Mutations in a minibinder against 5-formyltetrahydrofolate cyclo-ligase

The target is 5-formyltetrahydrofolate cyclo-ligase: MTAAAVSGAKRSLRSELKQRLLTMSAEERLRQSRLVTQKVIAHSQYQKSKRISIFLSMQDEIETEEIIKDIFRQGKTCFIPRYQFQSSHMDMVRLASPEEISSLPRTSWNIPQPGEDEVREEALSTGGLDLIFMPGLGFDNHGNRLGRGKGYYDTYLKRCLQSQDGKPYTLALAFREQICPQVPVDENDVKVDEVLYEDSSAP

The starting binder is: MKFSKEEKEFIMREIDEYLQRNYDEDDEEAIKEGERLAKSGTDEEFAAFLREFEKRHPKLTIEKLREKYKNR

Modelled complex:
Amino acid sequence: MTAAAVSGAKRSLRSELKQRLLTMSAEERLRQSRLVTQKVIAHSQYQKSKRISIFLSMQDEIETEEIIKDIFRQGKTCFIPRYQFQSSHMDMVRLASPEEISSLPRTSWNIPQPGEDEVREEALSTGGLDLIFMPGLGFDNHGNRLGRGKGYYDTYLKRCLQSQDGKPYTLALAFREQICPQVPVDENDVKVDEVLYEDSSAP
Amino acid sequence: MKFSKEEKEFIMREIDEYLQRNYDEDDEEAIKEGERLAKSGTDEEFAAFLREFEKRHPKLTIEKLREKYKNR
């Protein structure tokens, strides 16, 4: 498939997925988020992981608040994304507690993240990550992911693979509405190891 | 419709920050065109760019972006 054909297919899929997400009620989003949270807490890769990065969910994502609370309850080390504007660079930086989230600065589009000038422990500088929770707009059953941004997670995962600390397990969190028969990909896209959603045990 | 140079620059920064989590494959070329129009295009050309951009990104209306500039 040519680069232009992949780009066109991604554009069409983004439009469809945004519409599906728009039509979901708040009640249905919460119902699926609770179910996916139960799957995470019971998941063997999560249970054995000590150093975990997790995204701070927006309204159209699986809610991560309860997973974050469990990370701290289990004595694990939690990292969150800090995006660099006007680039595809991000770091995973230490979160001190679930309560810290409410005091984080917000970007002009209301995304919570630590300020660019704040000194924080960065995961790749202090031992790497065992598990990365992966956001996205869409997923298929082959591990392909259609991201929401400028390839932040794809770029970060490539840094992880070049690191001496080993490859993190990648676990995507999705609403059922985000599961697709096939996600178009190109050479810059990195697969996830597993996608958790309401029916994720199905083939 | 009239935009100061400072407002055009502000608007393009706001769009870039929005796209950090809302990227579309057409956005790379659109951003290049928007930046060109902010620098050297007419106010009408810039407004037309924003109306076309709004079709793919409904939260990025001219009215919302101007409001954010006013409240900066």
């Amino acid at each position: 498939m040519t680069a232009a054909a992949v780009s066109g297919a991604k554009r069409s899929l983004r439009s469809e997925l945004k519409q599906r997400l728009l039509t979901m009620s708040a009640e249905e989003r919460l119902r699926q988020s609770r179910l996916v949270t139960q799957k995470v807490i019971a998941h063997s890769q999560y249970q054995k992981s000590k150093r975990i990065s997790i995204f701070l969910s927006m309204q159209d994502e699986i809610e991560t608040e309860e997973i974050i609370k469990d990370i701290f309850r289990q004595g694990k080390t939690c990292f969150i994304p800090r995006y660099q504007f006007q680039s595809s660079h991000m770091d995973m930086v230490r979160l001190a507690s679930p309560e810290e989230i409410s005091s984080l600065p917000r970007t002009s589009w209301n995304i919570p993240q630590p300020g660019e000038d704040e000194v924080r422990e960065e995961a790749l500088s202090t031992g790497g990550l065992d598990l990365i929770f992966m956001p996205g707009l869409g997923f298929d059953n082959h591990g392909n992911r259609l991201g929401r941004g400028k390839g932040y997670y794809d770029t970060y995962l490539k840094r992880c693979l070049q690191s001496q600390d080993g490859k993190p397990y990648t676990l995507a969190l999705a609403f059922r509405e985000q599961i697709c028969p096939q996600v178009p990909v190109d050479e810059n896209d990195v697969k996830v190891d597993e996608v958790l959603y309401e029916d994720s045990s199905a083939p | 419709m009239k935009f100061s140079k400072e407002e055009k620059e502000f608007i393009m920064r706001e769009i870039d920050e929005y796209l950090q989590r809302n990227y579309d494959e057409d956005d790379e070329e659109a951003i290049k065109e928007g930046e060109r129009l902010a620098k050297s295009g007419t106010d009408e050309e810039f407004a037309a760019f924003l109306r076309e951009f709004e079709k793919r990104h409904p939260k990025l209306t001219i009215e919302k972006l101007r409001e954010k500039y006013k409240n900066r």

All structures and changes in binding described here are computed predictions, not measurements.

Are E14->F and Y23->W, made together, harmful or helpful? Very helpful, by prediction, and this variant becomes the working design. In the binder's first helix, F14 rests against target S108 and W109, where the glutamate side chain made hydrogen bonds. In the following loop, W23 keeps the tyrosine's backbone hydrogen bonds to target R14 and R148 and lays a larger ring against G149 and K150. Both mutations may bury more surface, but this trial cannot divide the credit.

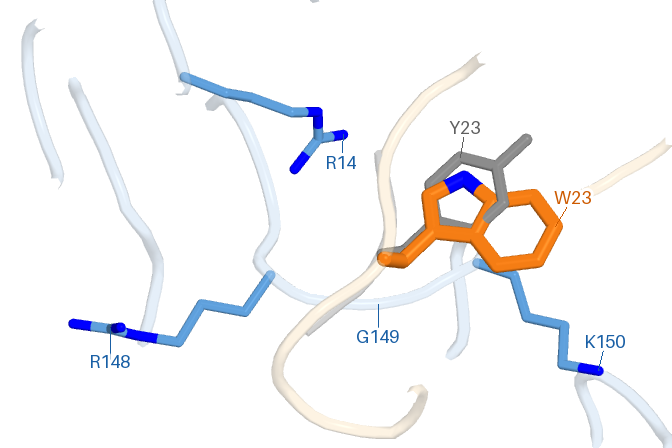
Y23->W by target R14, R148, G149 and K150, with the old side chain gray, the new one orange and target residues blue. The close-ups each come from a single predicted structure, whose polar contacts are dashed; the description keeps to bonds found in a majority of the models.

Does E17->I with E35->Y weaken the interaction? Yes, the predicted interaction is far weaker. Binder E17, in the first helix, hydrogen-bonds to target S108, and binder E35, in the second, to target Q86. Isoleucine's side chain cannot make such bonds, but the variant has no reliable modelled position, so the cause is uncertain.

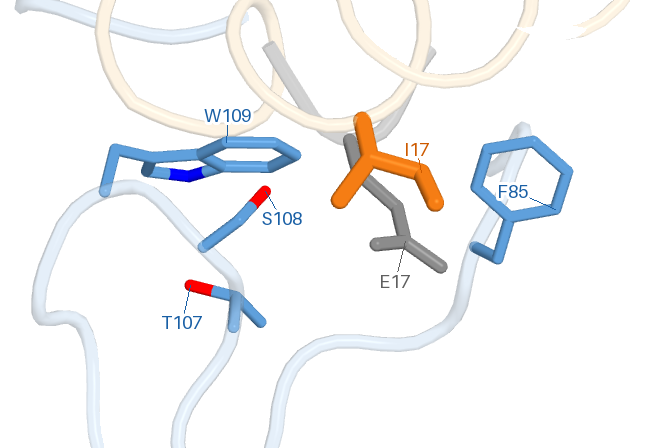
E17->I beside target F85, T107, S108 and W109.

Would R21->Y help or hurt the interaction? It is predicted to hurt badly. In the first helix, binder R21 forms salt bridges with target D60 and E61. Tyrosine still touches target M58 and I111 but has no charge to offer the acids, which probably explains the loss.

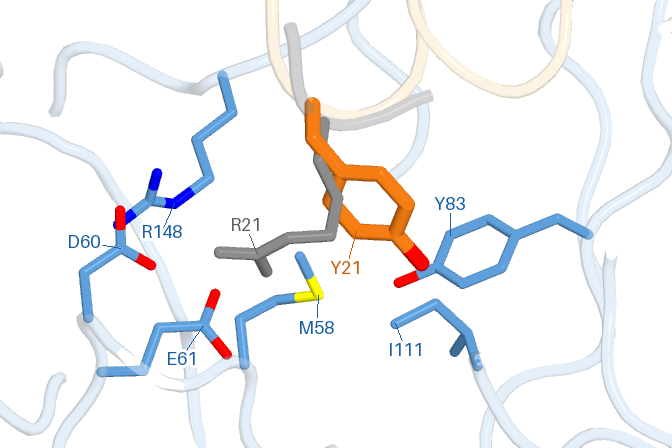
R21->Y among target M58, D60, E61 and I111.

Is binding diminished in the variant with F14->V and E17->N? Yes, predicted binding is greatly diminished. Both mutations shorten first-helix side chains that meet target S108. They may no longer reach it, though there is no dependable structure to show this or to single out either one.

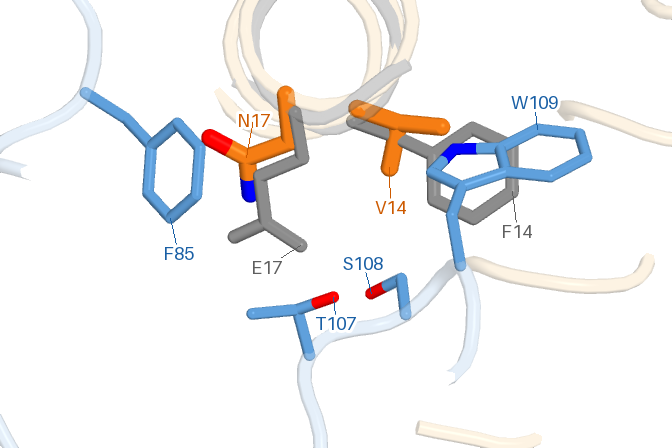
F14->V and E17->N, overlaid on the working design's pose, near target F85, T107, S108 and W109.

How is binding affected by R13->L with E25->Y? Very negatively, in the prediction. Binder R13, in the first helix, pairs with target E116, and binder E25, in the loop, with target R14. Neutral replacements cannot form these salt bridges, a plausible cost, although the variant cannot be placed with confidence.

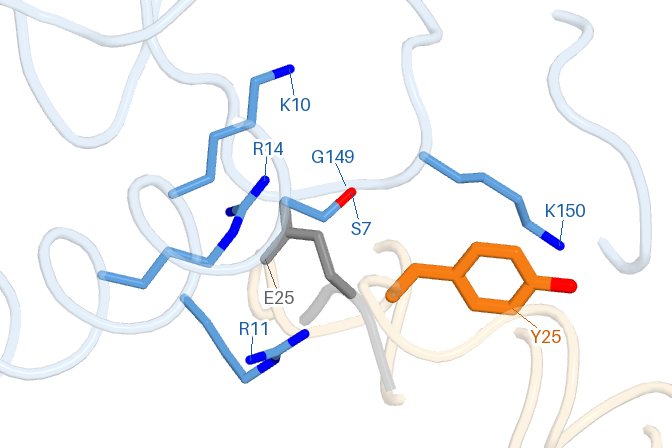
E25->Y, overlaid on the working design's pose, near target S7, K10, R11 and R14.

Is W23->Y harmful or helpful? Very harmful, the prediction suggests. Restoring the starting tyrosine while keeping binder F14 leaves no trustworthy binding position. Tryptophan therefore matters in this background, perhaps because its broader ring covers target G149 and K150 better.

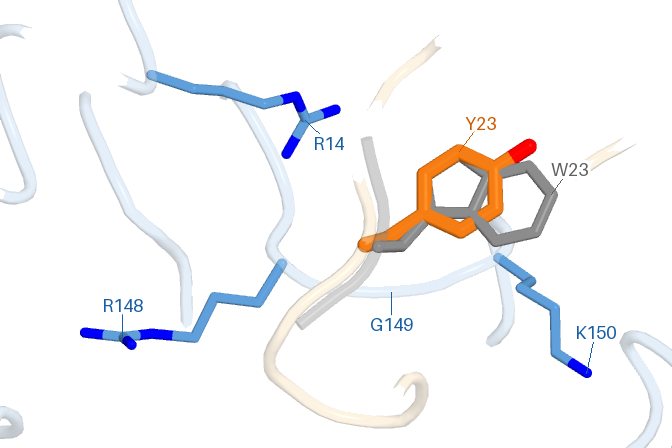
W23->Y beside target R14, R148, G149 and K150.

Does R21->W with K68->Y weaken the interaction? Yes, it is expected to weaken it greatly. Binder W21 touches target M58, W109, I111 and R148, but the salt bridges to D60 and E61 vanish, as does the backbone bond from binder W23 to target R148. Position 68, in the fourth helix, has no lasting contact before or after, so suspicion falls mainly on losing the arginine.

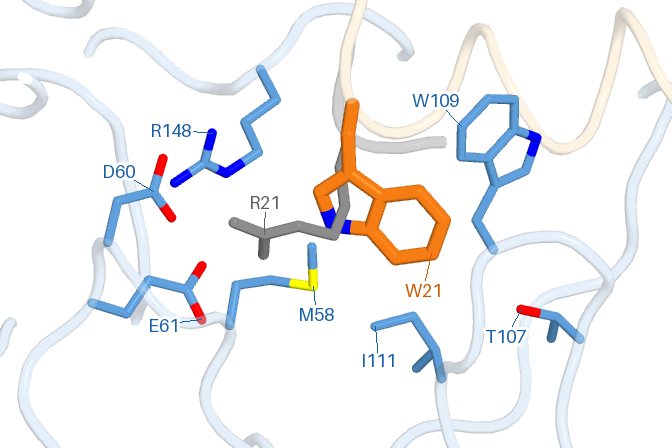
R21->W among target M58, D60, E61, W109, I111 and R148.

Would D16->S with R21->E help or hurt? Hurt, and severely, by prediction. Serine cannot keep the salt bridge from binder D16, in the first helix, to target K150, and glutamate would bring negative charge toward target D60 and E61. Either could contribute, as no reliable complex emerges.

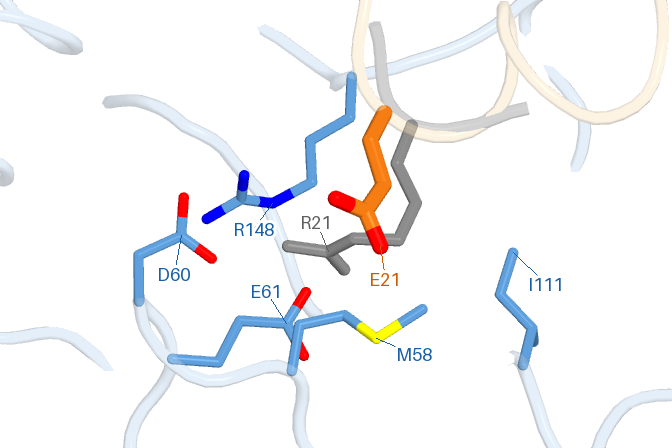
R21->E near target M58, D60, E61, I111 and R148.

Is binding diminished in the variant with R21->D and E25->W? Yes, computed binding falls sharply. An acid would again face the target's acidic patch, while tryptophan cannot replace binder E25's charge pairing with target R14. With the variant's placement uncertain, both explanations remain inferences.

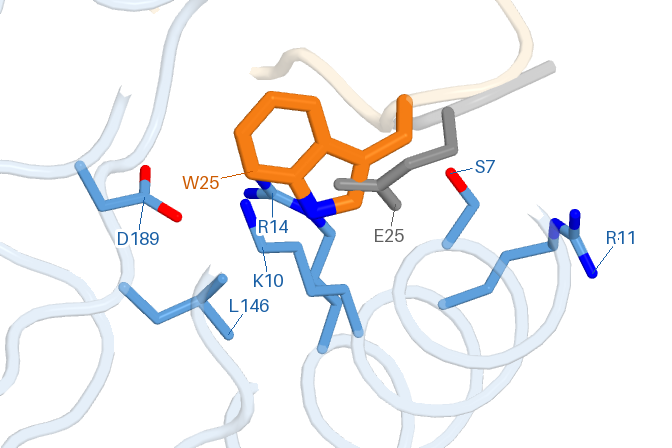
E25->W, overlaid on the working design's pose, near target S7, K10, R11 and R14.

How is binding affected by F14->P with L60->V? Positively, in the prediction, and both join the working design. Binder P14 gives up contact with target S108 but still touches W109 and keeps the backbone hydrogen bond to it. Binder V60, in a loop, meets that tryptophan as leucine did. Among other shifts, binder E17 gains contact with target T107, and binder R21 bonds to the backbone of target L56. The smaller residues may let the helix settle differently, though neither can be credited alone.

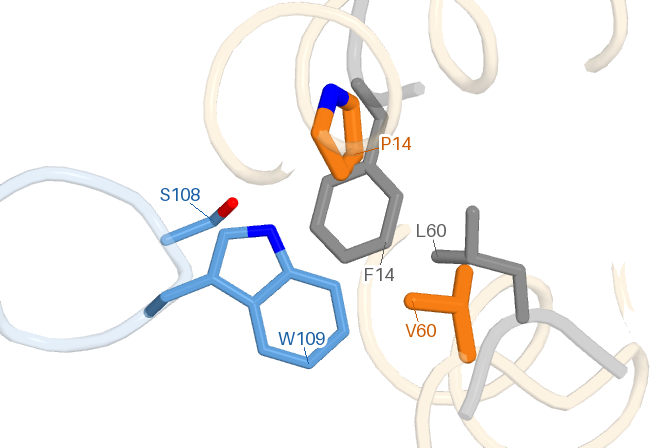
F14->P and L60->V beside target S108 and W109.

Is N22->E harmful or helpful? Harmful, according to the prediction. At the end of the first helix, binder E22 keeps the backbone bond to target R148 and gains a salt bridge with target K18, but it also sits close to target D60. Repulsion from that acid may outweigh the new attraction.

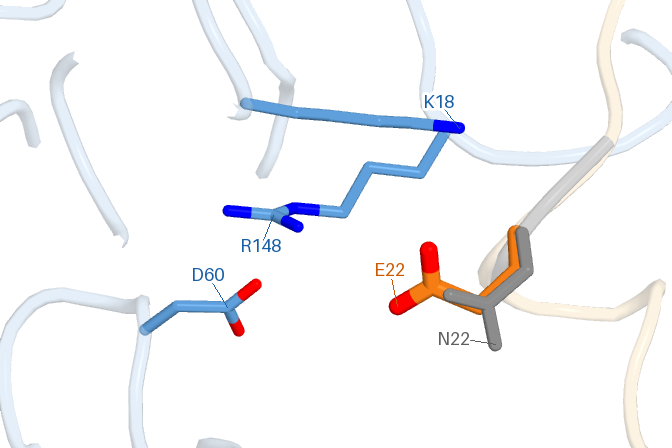
N22->E near target K18, D60 and R148.

Does E25->D weaken the interaction? Yes, the modelled interaction weakens. Aspartate preserves the salt bridge with target R14, but loses the close packing against it and a hydrogen bond to the backbone of target R11. This loop position appears to need glutamate's reach as well as its charge.

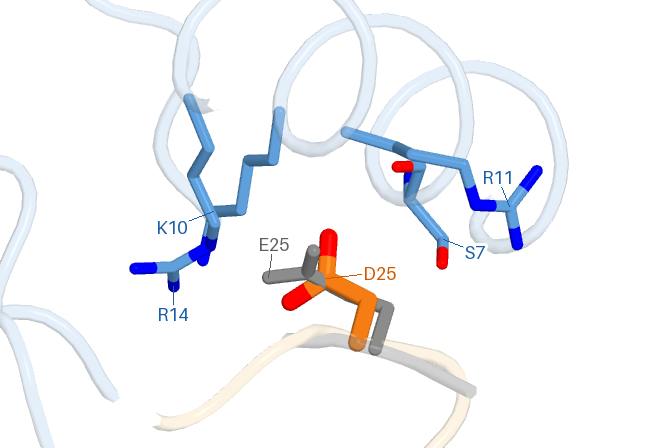
E25->D beside target S7, K10, R11 and R14.

Would Q20->A help or hurt? Neither, really: predicted binding is about the same, and the working design keeps glutamine. In the first helix, binder Q20 lies against target Y83 and Y152, whereas alanine meets F85 and Y152. Binder D16 also loses its bonds to target Q86 and K150, so the contacts do not readily explain the even result.

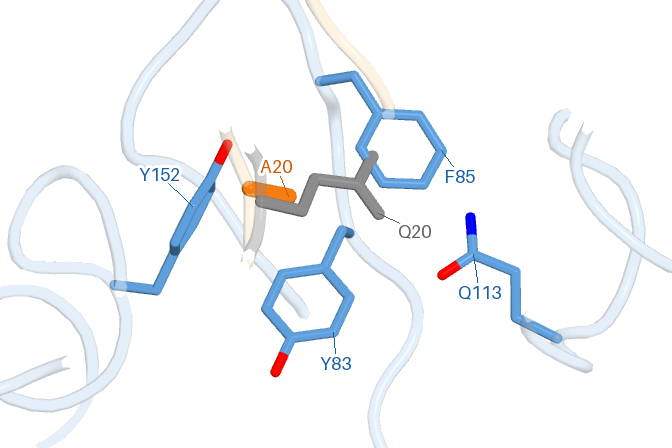
Q20->A among target Y83, F85, Q113 and Y152.

Is binding diminished in the L19->F variant? Yes, predicted binding is much diminished. Either side chain at this first-helix position only grazes the target around R148 and G149. Binder E25 loses some contact with target R11 and R14, so the ring may displace the nearby loop, but the size of the loss is not well explained.

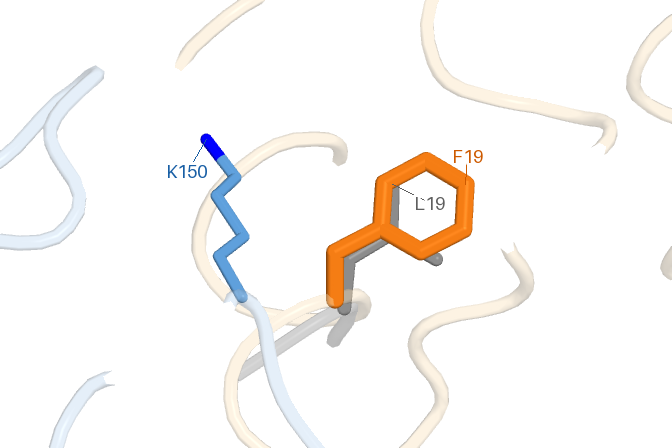
L19->F near target K150.

How is binding affected by K68->L? Positively, by prediction, and the working design takes on L68. The lysine touches target S108 and W109 and hydrogen-bonds to the S108 backbone, while leucine simply rests against S108. Binder K64 now meets target W109, and binder Q20 bonds to target Q113. A compact, uncharged side chain may let the surrounding interface fit better.

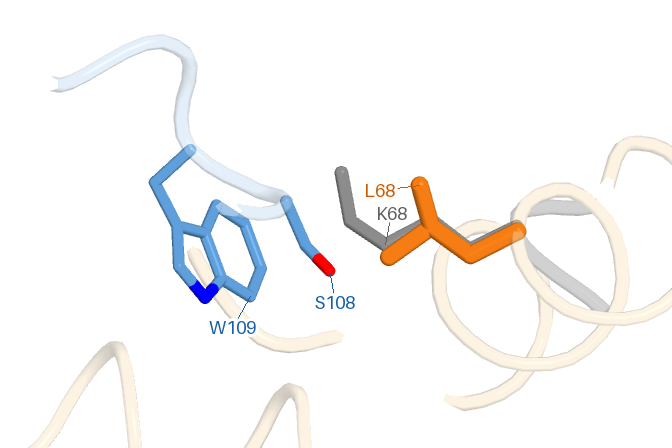
K68->L beside target S108 and W109.

Is P14->R harmful or helpful? Very harmful, as modelled. The arginine keeps the backbone bond to target W109 and adds a hydrogen bond to S108, but binder E17 loses its own bond to the S108 side chain and its contact with target T107. The long side chain may be competing with a useful neighbour.

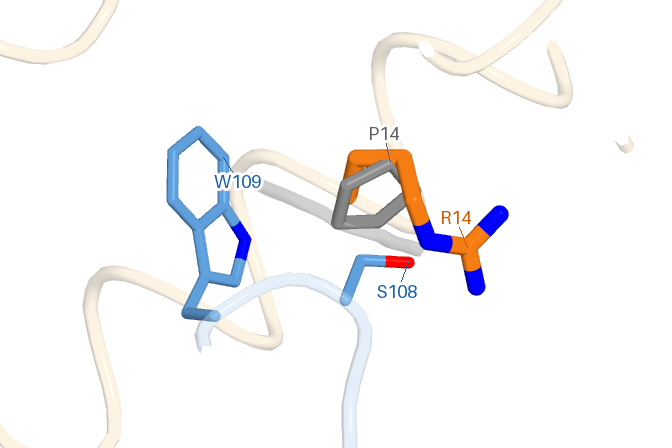
P14->R beside target S108 and W109.

Does R13->F with Y18->S weaken the interaction? Yes, the prediction is far weaker. Binder F13 keeps contact with target F85 and adds Q86, but forfeits the salt bridge to E116. Further along the first helix, S18 still touches target W109 with a much smaller side chain. Lost charge and lost surface could both matter.

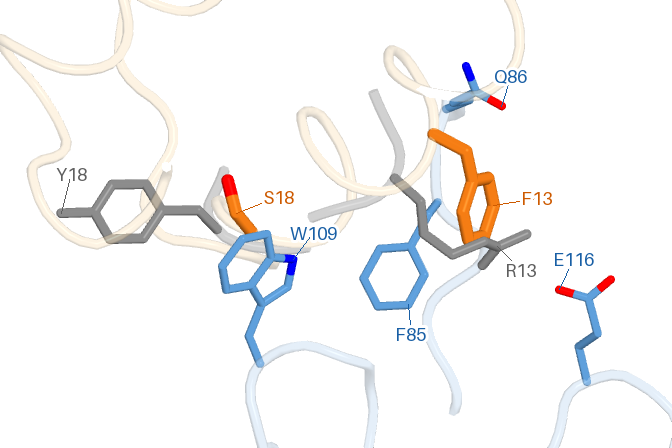
R13->F and Y18->S near target F85, Q86, W109 and E116.

Would Y18->V help or hurt? It is expected to hurt a great deal. Valine still touches target W109, so contact alone seems insufficient. Tyrosine's broad aromatic ring probably suits that tryptophan better, which also fits the serine result, and valine is less at home in a helix.

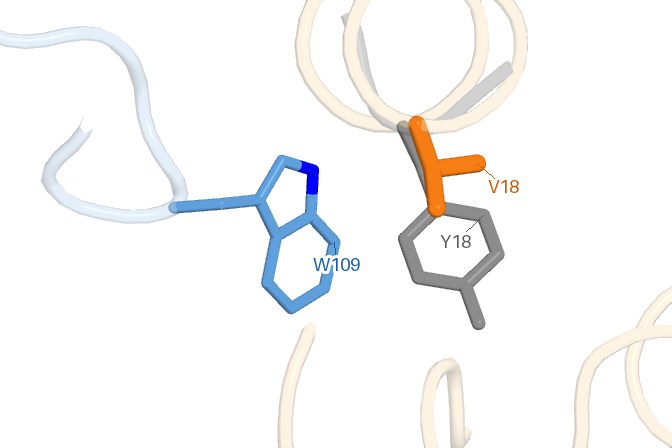
Y18->V beside target W109.

The best design overall carries E14->P, Y23->W, L60->V and K68->L relative to the start. It is predicted to bind far better, with a confidently modelled interface.

Its sequence is: MKFSKEEKEFIMRPIDEYLQRNWDEDDEEAIKEGERLAKSGTDEEFAAFLREFEKRHPKVTIEKLRELYKNR

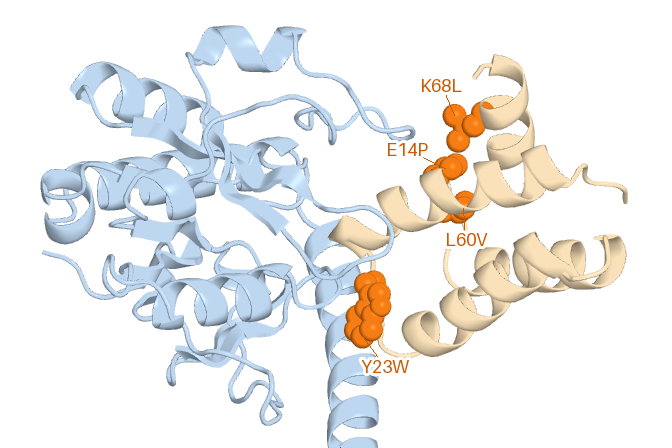
The final complex, with the target pale blue, the binder pale orange and side chains that differ from the start as orange spheres.

The predictions favor a binder whose first helix and following loop carry the interface and match the target's charges. The clearest preferences are arginine at binder position 21, facing target E61, and full-length glutamate at 25, facing target R14. Binder R13, D16 and E17 supply polar partners for target E116, K150 and S108 respectively, though their evidence comes from paired mutations. Large aromatics are favored at binder positions 23 and 18: tryptophan against target G149 and K150, and tyrosine against target W109. Around target S108 and W109, compact nonpolar residues do well, namely leucine at binder position 68 and, as a pair, proline at 14 and valine at 60. Binder position 20 tolerates alanine.

On the binder, the predictions disfavor aromatics or acids at 21, arginine at 14, small residues at 18, phenylalanine at 19, glutamate at 22 and a shortened acid at 25.